Designing a minibinder for a YorD domain-containing protein

The target is the bacteriophage SP-beta YorD domain-containing protein from Agrobacterium.

Target sequence: MLSHDELTLCIKLQYPDTKHMVDYFVAMPVDAASGQQTGQAFIAKWNIADTAQPTGQDIEGYESTFATVLSEFRSTQARLARLPNISARQLWLMAKNIGITKSAILTSLDSLADQDEAETLRIELTEPPLNGYERFSPAVERLRLMQSIPEEQFDDLWAWASQIE

Starting binder sequence: MKKKLEKVLKKLQKLFKKAFKSGDTDEIFEVLEYAAEVLNRDFGDDLTLKGKVAVNDDGSIPLVEFFTKNDKSLLKGISDKDGDHTVDYQV

All structures and effects described here are computed, with variants judged by interface scores rather than by experiment.

1. Three binder changes, glutamate 33 to aspartate, alanine 54 to lysine and lysine 72 to histidine, leave the score essentially level. In the binder's second helix, the shorter Asp33 still lies against target Phe25, forms a salt bridge with Lys45 and hydrogen bonds to Asn47. Lys54, in the first strand, meets target Val30 as alanine did, while His72, in the third, gives up only a faint contact with target Asn131. The starting sequence remains the working design.

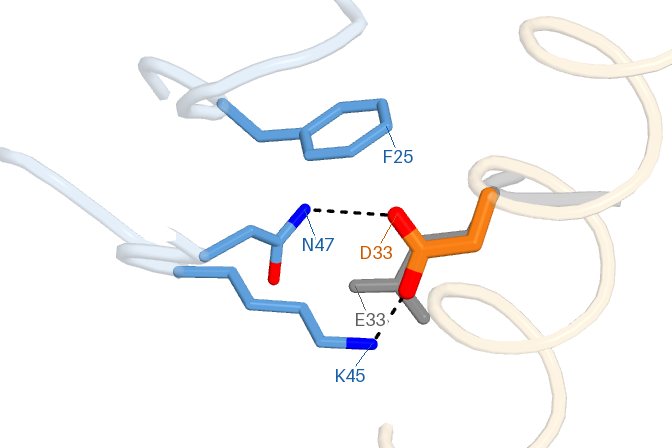
Glutamate 33 to aspartate beside target Phe25, Lys45 and Asn47, with the old side chain in gray, the new one in orange and target residues in blue. The close-ups each come from a single predicted structure, whose polar contacts are dashed; the text goes by what most predictions agree on, which may be fewer bonds.

2. With proline 62 to phenylalanine, predicted binding is much stronger. Proline, in the binder's second strand, only grazed target Val30, whereas the ring rests against both Val30 and Ala32. Binder Val55 also gains contact with target Pro29, though Gly51 loses its backbone hydrogen bond to target His4. Covering a nonpolar patch probably helps, as may removing proline from a strand. This becomes the working design.

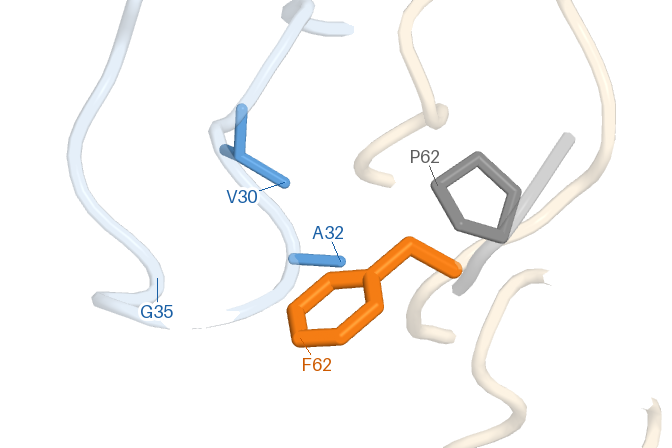
Proline 62 to phenylalanine, with target Val30, Ala32 and Gly35.

3. Lysine 52 to alanine is inferior by the score. The long lysine chain in the first strand lay against target His4, which alanine can hardly reach. A new hydrogen bond from binder Asp57 to target Thr38 apparently does not compensate, and Lys52 stays.

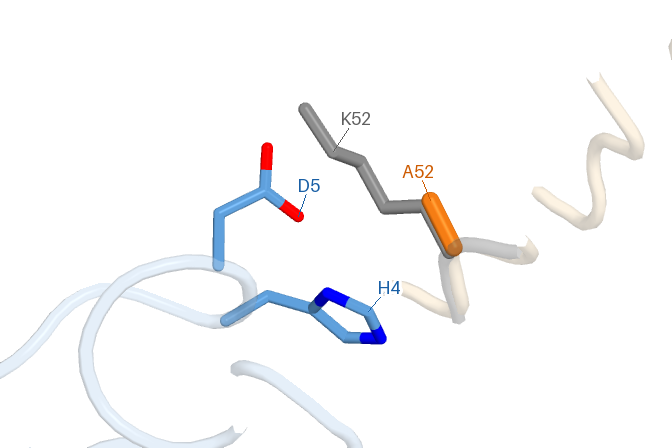
Lysine 52 to alanine, with target His4 and Asp5.

4. Glycine 51 to alanine is expected to hurt. This first-strand glycine only brushes target His4, His20 and Met21, while alanine restores the backbone hydrogen bond to His4 and settles against Met21. Those gains do not explain the outcome. Glycine may allow a backbone shape or close approach that a side chain disturbs, and it is retained.

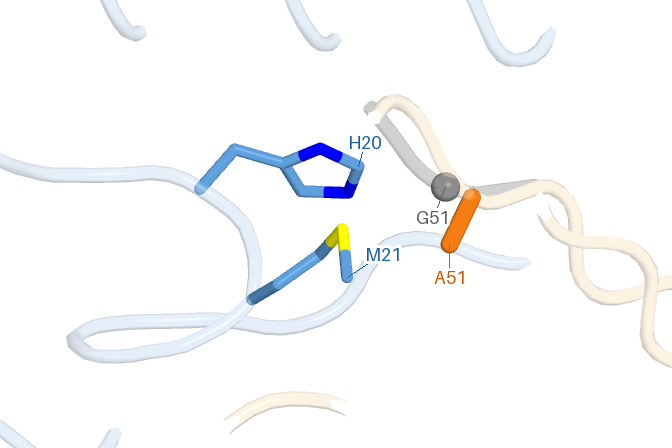
Glycine 51 to alanine, with target His20 and Met21.

5. Changing phenylalanine 29 to valine makes predicted binding much weaker. From the second helix, the ring reaches target Phe25 and Ala44, but valine makes no lasting contact. Valine is short and also branches close to the backbone, which suits a helix poorly, so both reach and helix stability may matter. The working design keeps Phe29.

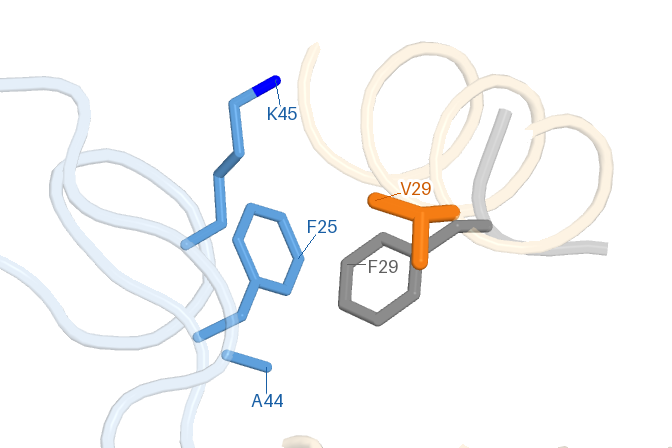
Phenylalanine 29 to valine, with target Phe25, Ala44 and Lys45.

6. Lysine 52 to arginine makes no appreciable difference to the score. Arginine preserves the contact with target His4 and adds a salt bridge to Asp5, without evident benefit. Taken with the alanine variant, this suggests that a long side chain against His4 is what counts. The change is not adopted.

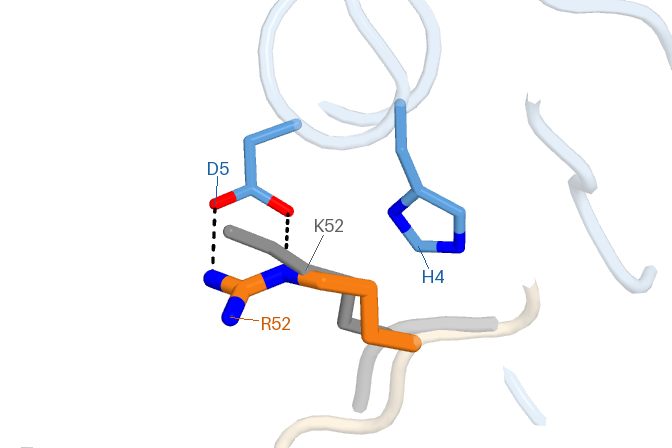
Lysine 52 to arginine, with target His4 and Asp5.

7. Phenylalanine 29 to methionine, glycine 51 to arginine and phenylalanine 62 to glutamate are together far inferior by the score. The binder can no longer be placed reliably, so its new contacts cannot be read. The variant removes two rings from nonpolar target surfaces and puts a bulky charge where there was no side chain. Any of these could be responsible, and all are discarded.

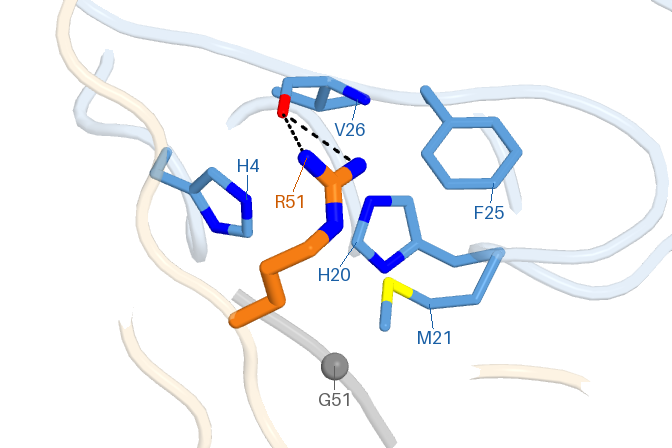
Glycine 51 to arginine, with target His4, His20, Met21, Phe25 and Val26.

8. For lysine 50 to aspartate, predicted binding is stronger. Lysine, in the first strand, had no stable partner on the target, while aspartate hydrogen bonds to target His20. A carboxylate is a good acceptor for a histidine ring, which plausibly outweighs the loss of binder Val53's backbone hydrogen bond to target His4. Asp50 joins Phe62 in the working design.

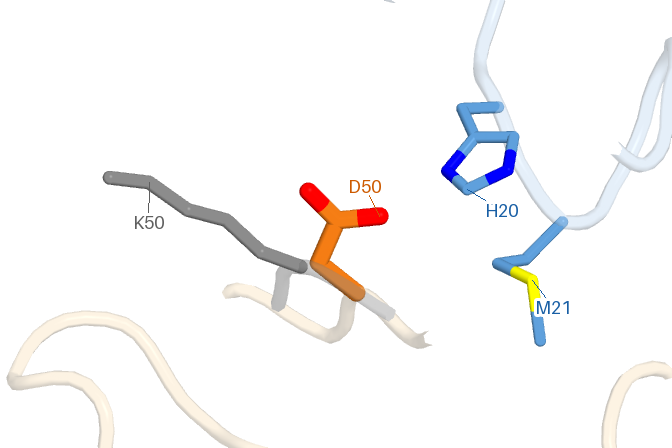
Lysine 50 to aspartate, with target His20 and Met21.

9. Leucine 74 to lysine is expected to hurt a great deal. This third-strand leucine has no regular contact with the target, and lysine only skims target Asn131. Elsewhere, however, binder Phe66 loses its contact with target Met21. The effect is probably indirect, with leucine supporting the fold that positions Phe66. Leu74 stays.

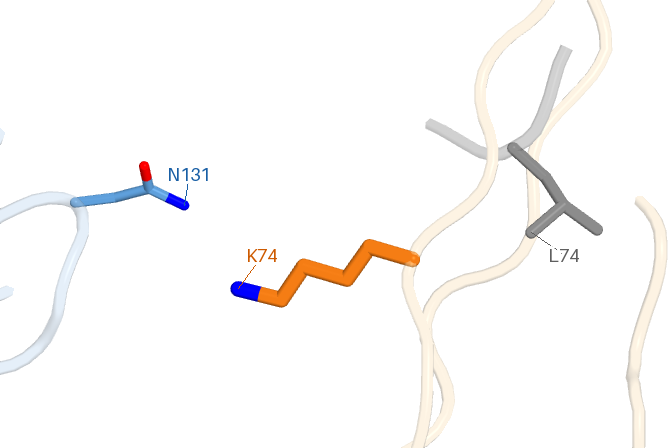
Leucine 74 to lysine near target Asn131, with the old binder laid onto the new pose.

10. Glutamate 33 to arginine gives weaker predicted binding. Arginine still leans on target Phe25 but loses the contact and salt bridge with Lys45, whose positive charge it shares. Binder Asp26 pairs with Lys45 instead, apparently without making up the loss. Since aspartate was tolerated at 33, negative charge seems more important than exact length. Glu33 is kept.

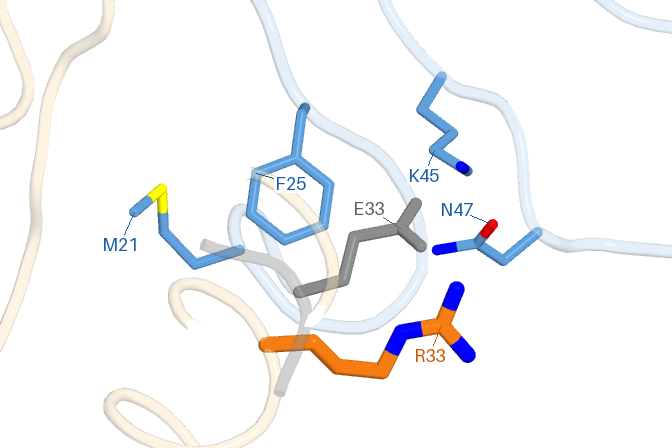
Glutamate 33 to arginine, with target Met21, Phe25, Lys45 and Asn47.

11. Valine 53 to leucine is neutral by the score. Both side chains sit against target Ala27, and both residues hydrogen bond to target Met28, backbone to backbone. Such pairing between strands does not directly involve the side chain, and leucine's extra carbon finds no new partner. The working design is unchanged.

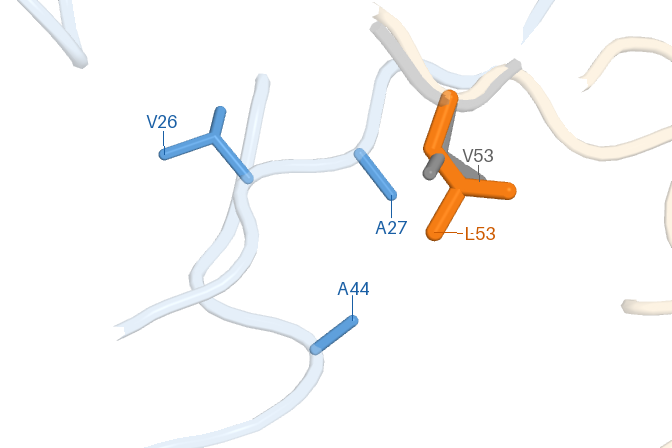
Valine 53 to leucine, with target Val26, Ala27 and Ala44.

12. With glycine 51 to tyrosine, alanine 54 to methionine and aspartate 57 to glutamine, predicted binding is far weaker. Tyr51 contacts target His4, His20, Met21 and Phe25, and hydrogen bonds to His20 and the Val26 backbone. Met54 keeps the contact with target Val30, and Gln57, in a loop, stays marginal. Meanwhile, binder Phe29 loses target Phe25, and binder Asp50 comes near the similarly charged target Asp5. Tyrosine may wedge the interface out of position, although its effect is not isolated. None of the three is kept.

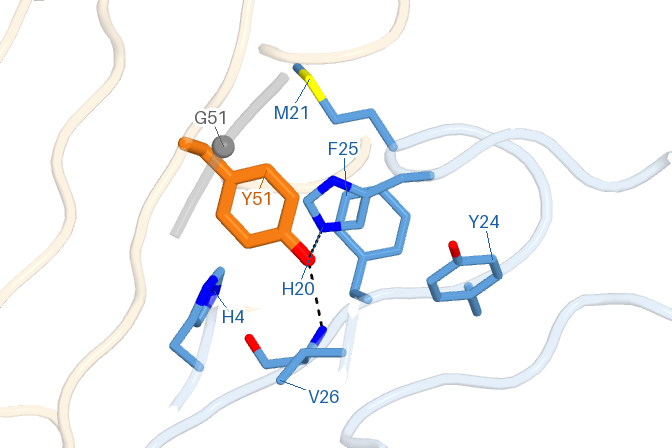
Glycine 51 to tyrosine, with target His4, His20, Met21, Tyr24, Phe25 and Val26.

13. Combining glutamate 33 to glutamine, aspartate 50 to serine and phenylalanine 62 to methionine is expected to hurt substantially. Gln33 remains against target Phe25 and Lys45 but lacks the charge for a salt bridge. Ser50 loses the hydrogen bond to target His20, while Met62 still covers target Val30 and Ala32. The two lost polar interactions are the likeliest cause, though their shares are unknown. The variant is set aside.

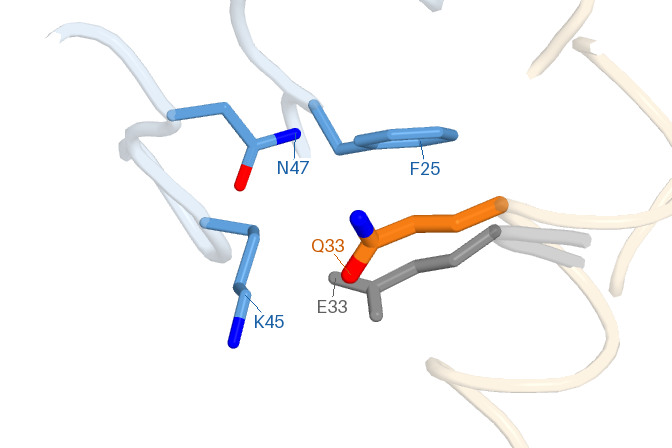
Glutamate 33 to glutamine, with target Phe25, Lys45 and Asn47.

14. The variant with phenylalanine 29 to tyrosine, glutamate 33 to leucine and aspartate 57 to leucine is markedly inferior by the score. In the working design, Phe29 meets target Phe25, Ala44 and Lys45, but tyrosine keeps only Ala44. Leu33 touches Phe25 and Lys45 without a salt bridge, and Leu57 stays at the fringe of target Val30 and Thr38. Both helix changes could contribute, and nothing is carried forward.

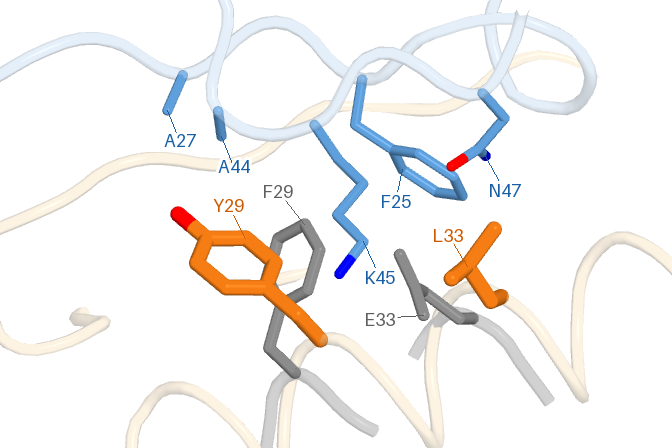
Glutamate 33 to leucine and phenylalanine 29 to tyrosine, with target Phe25, Ala27, Ala44, Lys45 and Asn47.

15. Asparagine 56 to serine, aspartate 57 to arginine and phenylalanine 62 to leucine leave predicted binding about the same. The two loop positions touch the target only lightly before and after, despite the charge reversal at 57. Leu62 loses target Val30 but holds Ala32, suggesting that a nonpolar side chain here need not be aromatic. The working design stands.

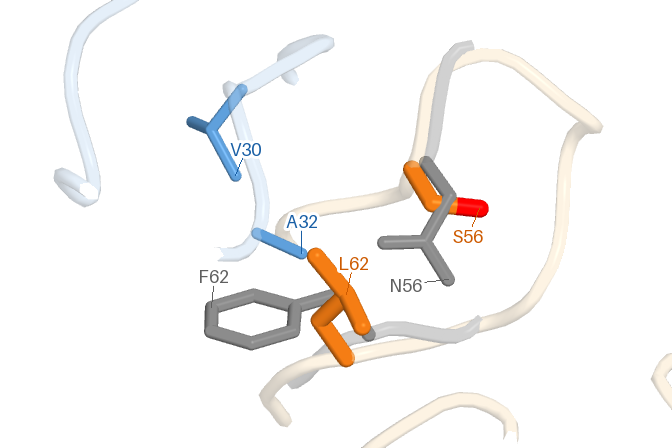
Phenylalanine 62 to leucine and asparagine 56 to serine, with target Val30 and Ala32.

16. Phenylalanine 29 to leucine is expected neither to help nor to hurt. Yet leucine, like valine, makes no lasting contact with target Phe25, Ala44 or Lys45. Lost contacts alone therefore cannot explain valine's large penalty. Leucine's greater bulk and better fit to a helix may preserve the binder's local structure. Phe29 remains.

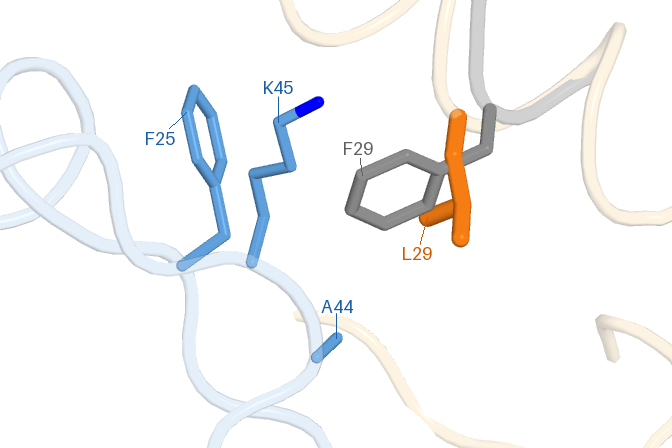
Phenylalanine 29 to leucine, with target Phe25, Ala44 and Lys45.

17. When phenylalanine 29 to valine is combined with leucine 49 to methionine and valine 55 to arginine, predicted binding is much weaker. No dependable arrangement of the complex emerges. Leu49, in a loop, only grazed target Lys19, but first-strand Val55 paired with the backbone of target Met28 and Val30 and nestled against Pro29 and Phe42. Arginine seems ill suited to that nonpolar site, but Val29 was already very costly alone, so the blame is uncertain. All three are dropped.

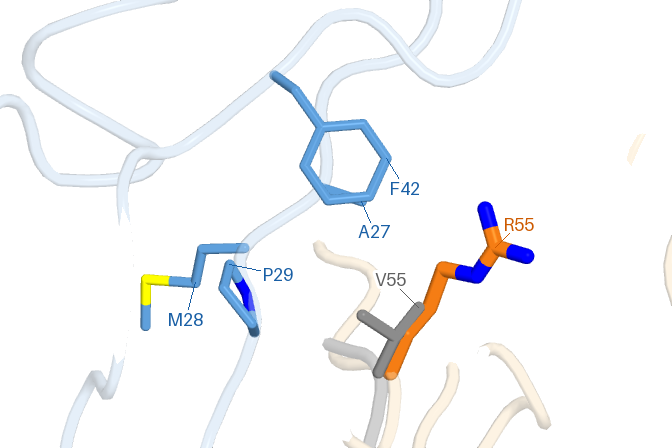
Valine 55 to arginine, with target Ala27, Met28, Pro29 and Phe42.

18. Valine 53 to isoleucine, alanine 54 to leucine and phenylalanine 62 to isoleucine are jointly superior by the score. Ile53 keeps its contact with target Ala27 and its backbone bond to Met28, and also reaches Phe25. Leu54 adds target Met28 to its contact with Val30, while Ile62 gives up Val30 and retains Ala32. Broader nonpolar coverage along the target strand is a reasonable explanation, though no single change can be credited. All three enter the working design.

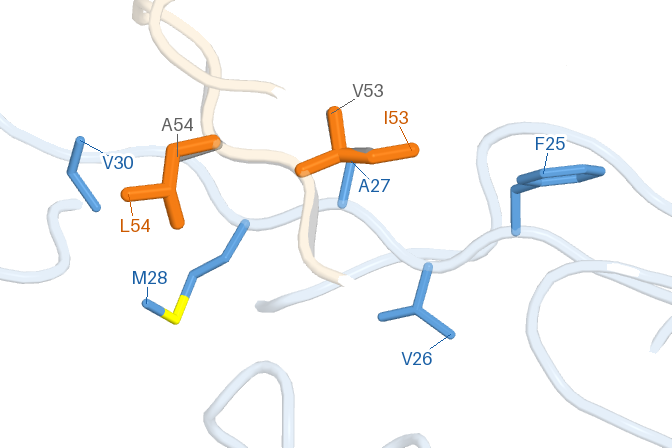
Valine 53 to isoleucine and alanine 54 to leucine, with target Phe25, Val26, Ala27, Met28 and Val30.

This design is the best overall. It differs from the start by Asp50, Ile53, Leu54 and Ile62, is far superior to it by the score, and has a confidently predicted interface.

Final binder sequence: MKKKLEKVLKKLQKLFKKAFKSGDTDEIFEVLEYAAEVLNRDFGDDLTLDGKILVNDDGSIILVEFFTKNDKSLLKGISDKDGDHTVDYQV

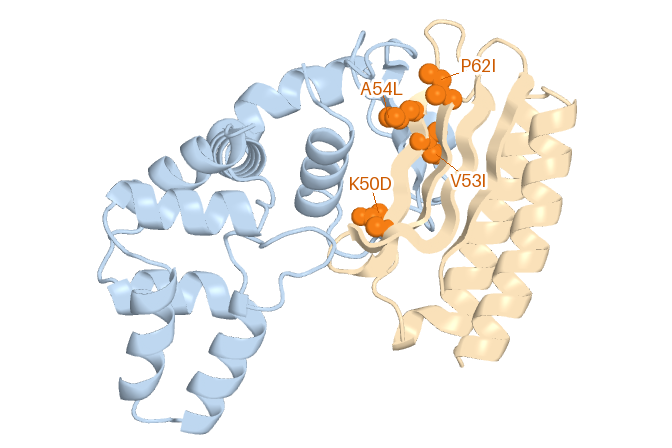
The whole final complex, with the target in pale blue, the binder in pale orange and the side chains that differ from the start as orange spheres.

The predictions favor a binder that pairs its first strand with the target's. Binder positions 53 and 55 hydrogen bond to the backbone of target Met28 and Val30, while Ile53, Leu54 and Val55 cover the nonpolar surface from Phe25 to Val30, along with Phe42. Position 62 does well with a sizeable nonpolar side chain against target Ala32, aromatic or not. Earlier in the first strand, the preferred residues are aspartate at 50 for target His20, glycine at 51, and lysine or arginine at 52 beside target His4 and Asp5.

On the second helix, binder Phe29, Leu32 and Ala36 gather around target Phe25, with leucine tolerated at 29, and an acidic residue at 33 pairs with target Lys45. Binder Asn40 meets target Lys19 and Val22, and Phe66 rests against target Met21, though neither these two nor Leu32 and Ala36 were varied.

The predictions argue against valine at 29, arginine at 33, alanine at 52 and even a small side chain at 51. They also disfavor lysine in place of Leu74, which seems to support the interface from within the binder. Combined variants caution, less firmly, against neutralizing position 33 or putting charges at 55 and 62.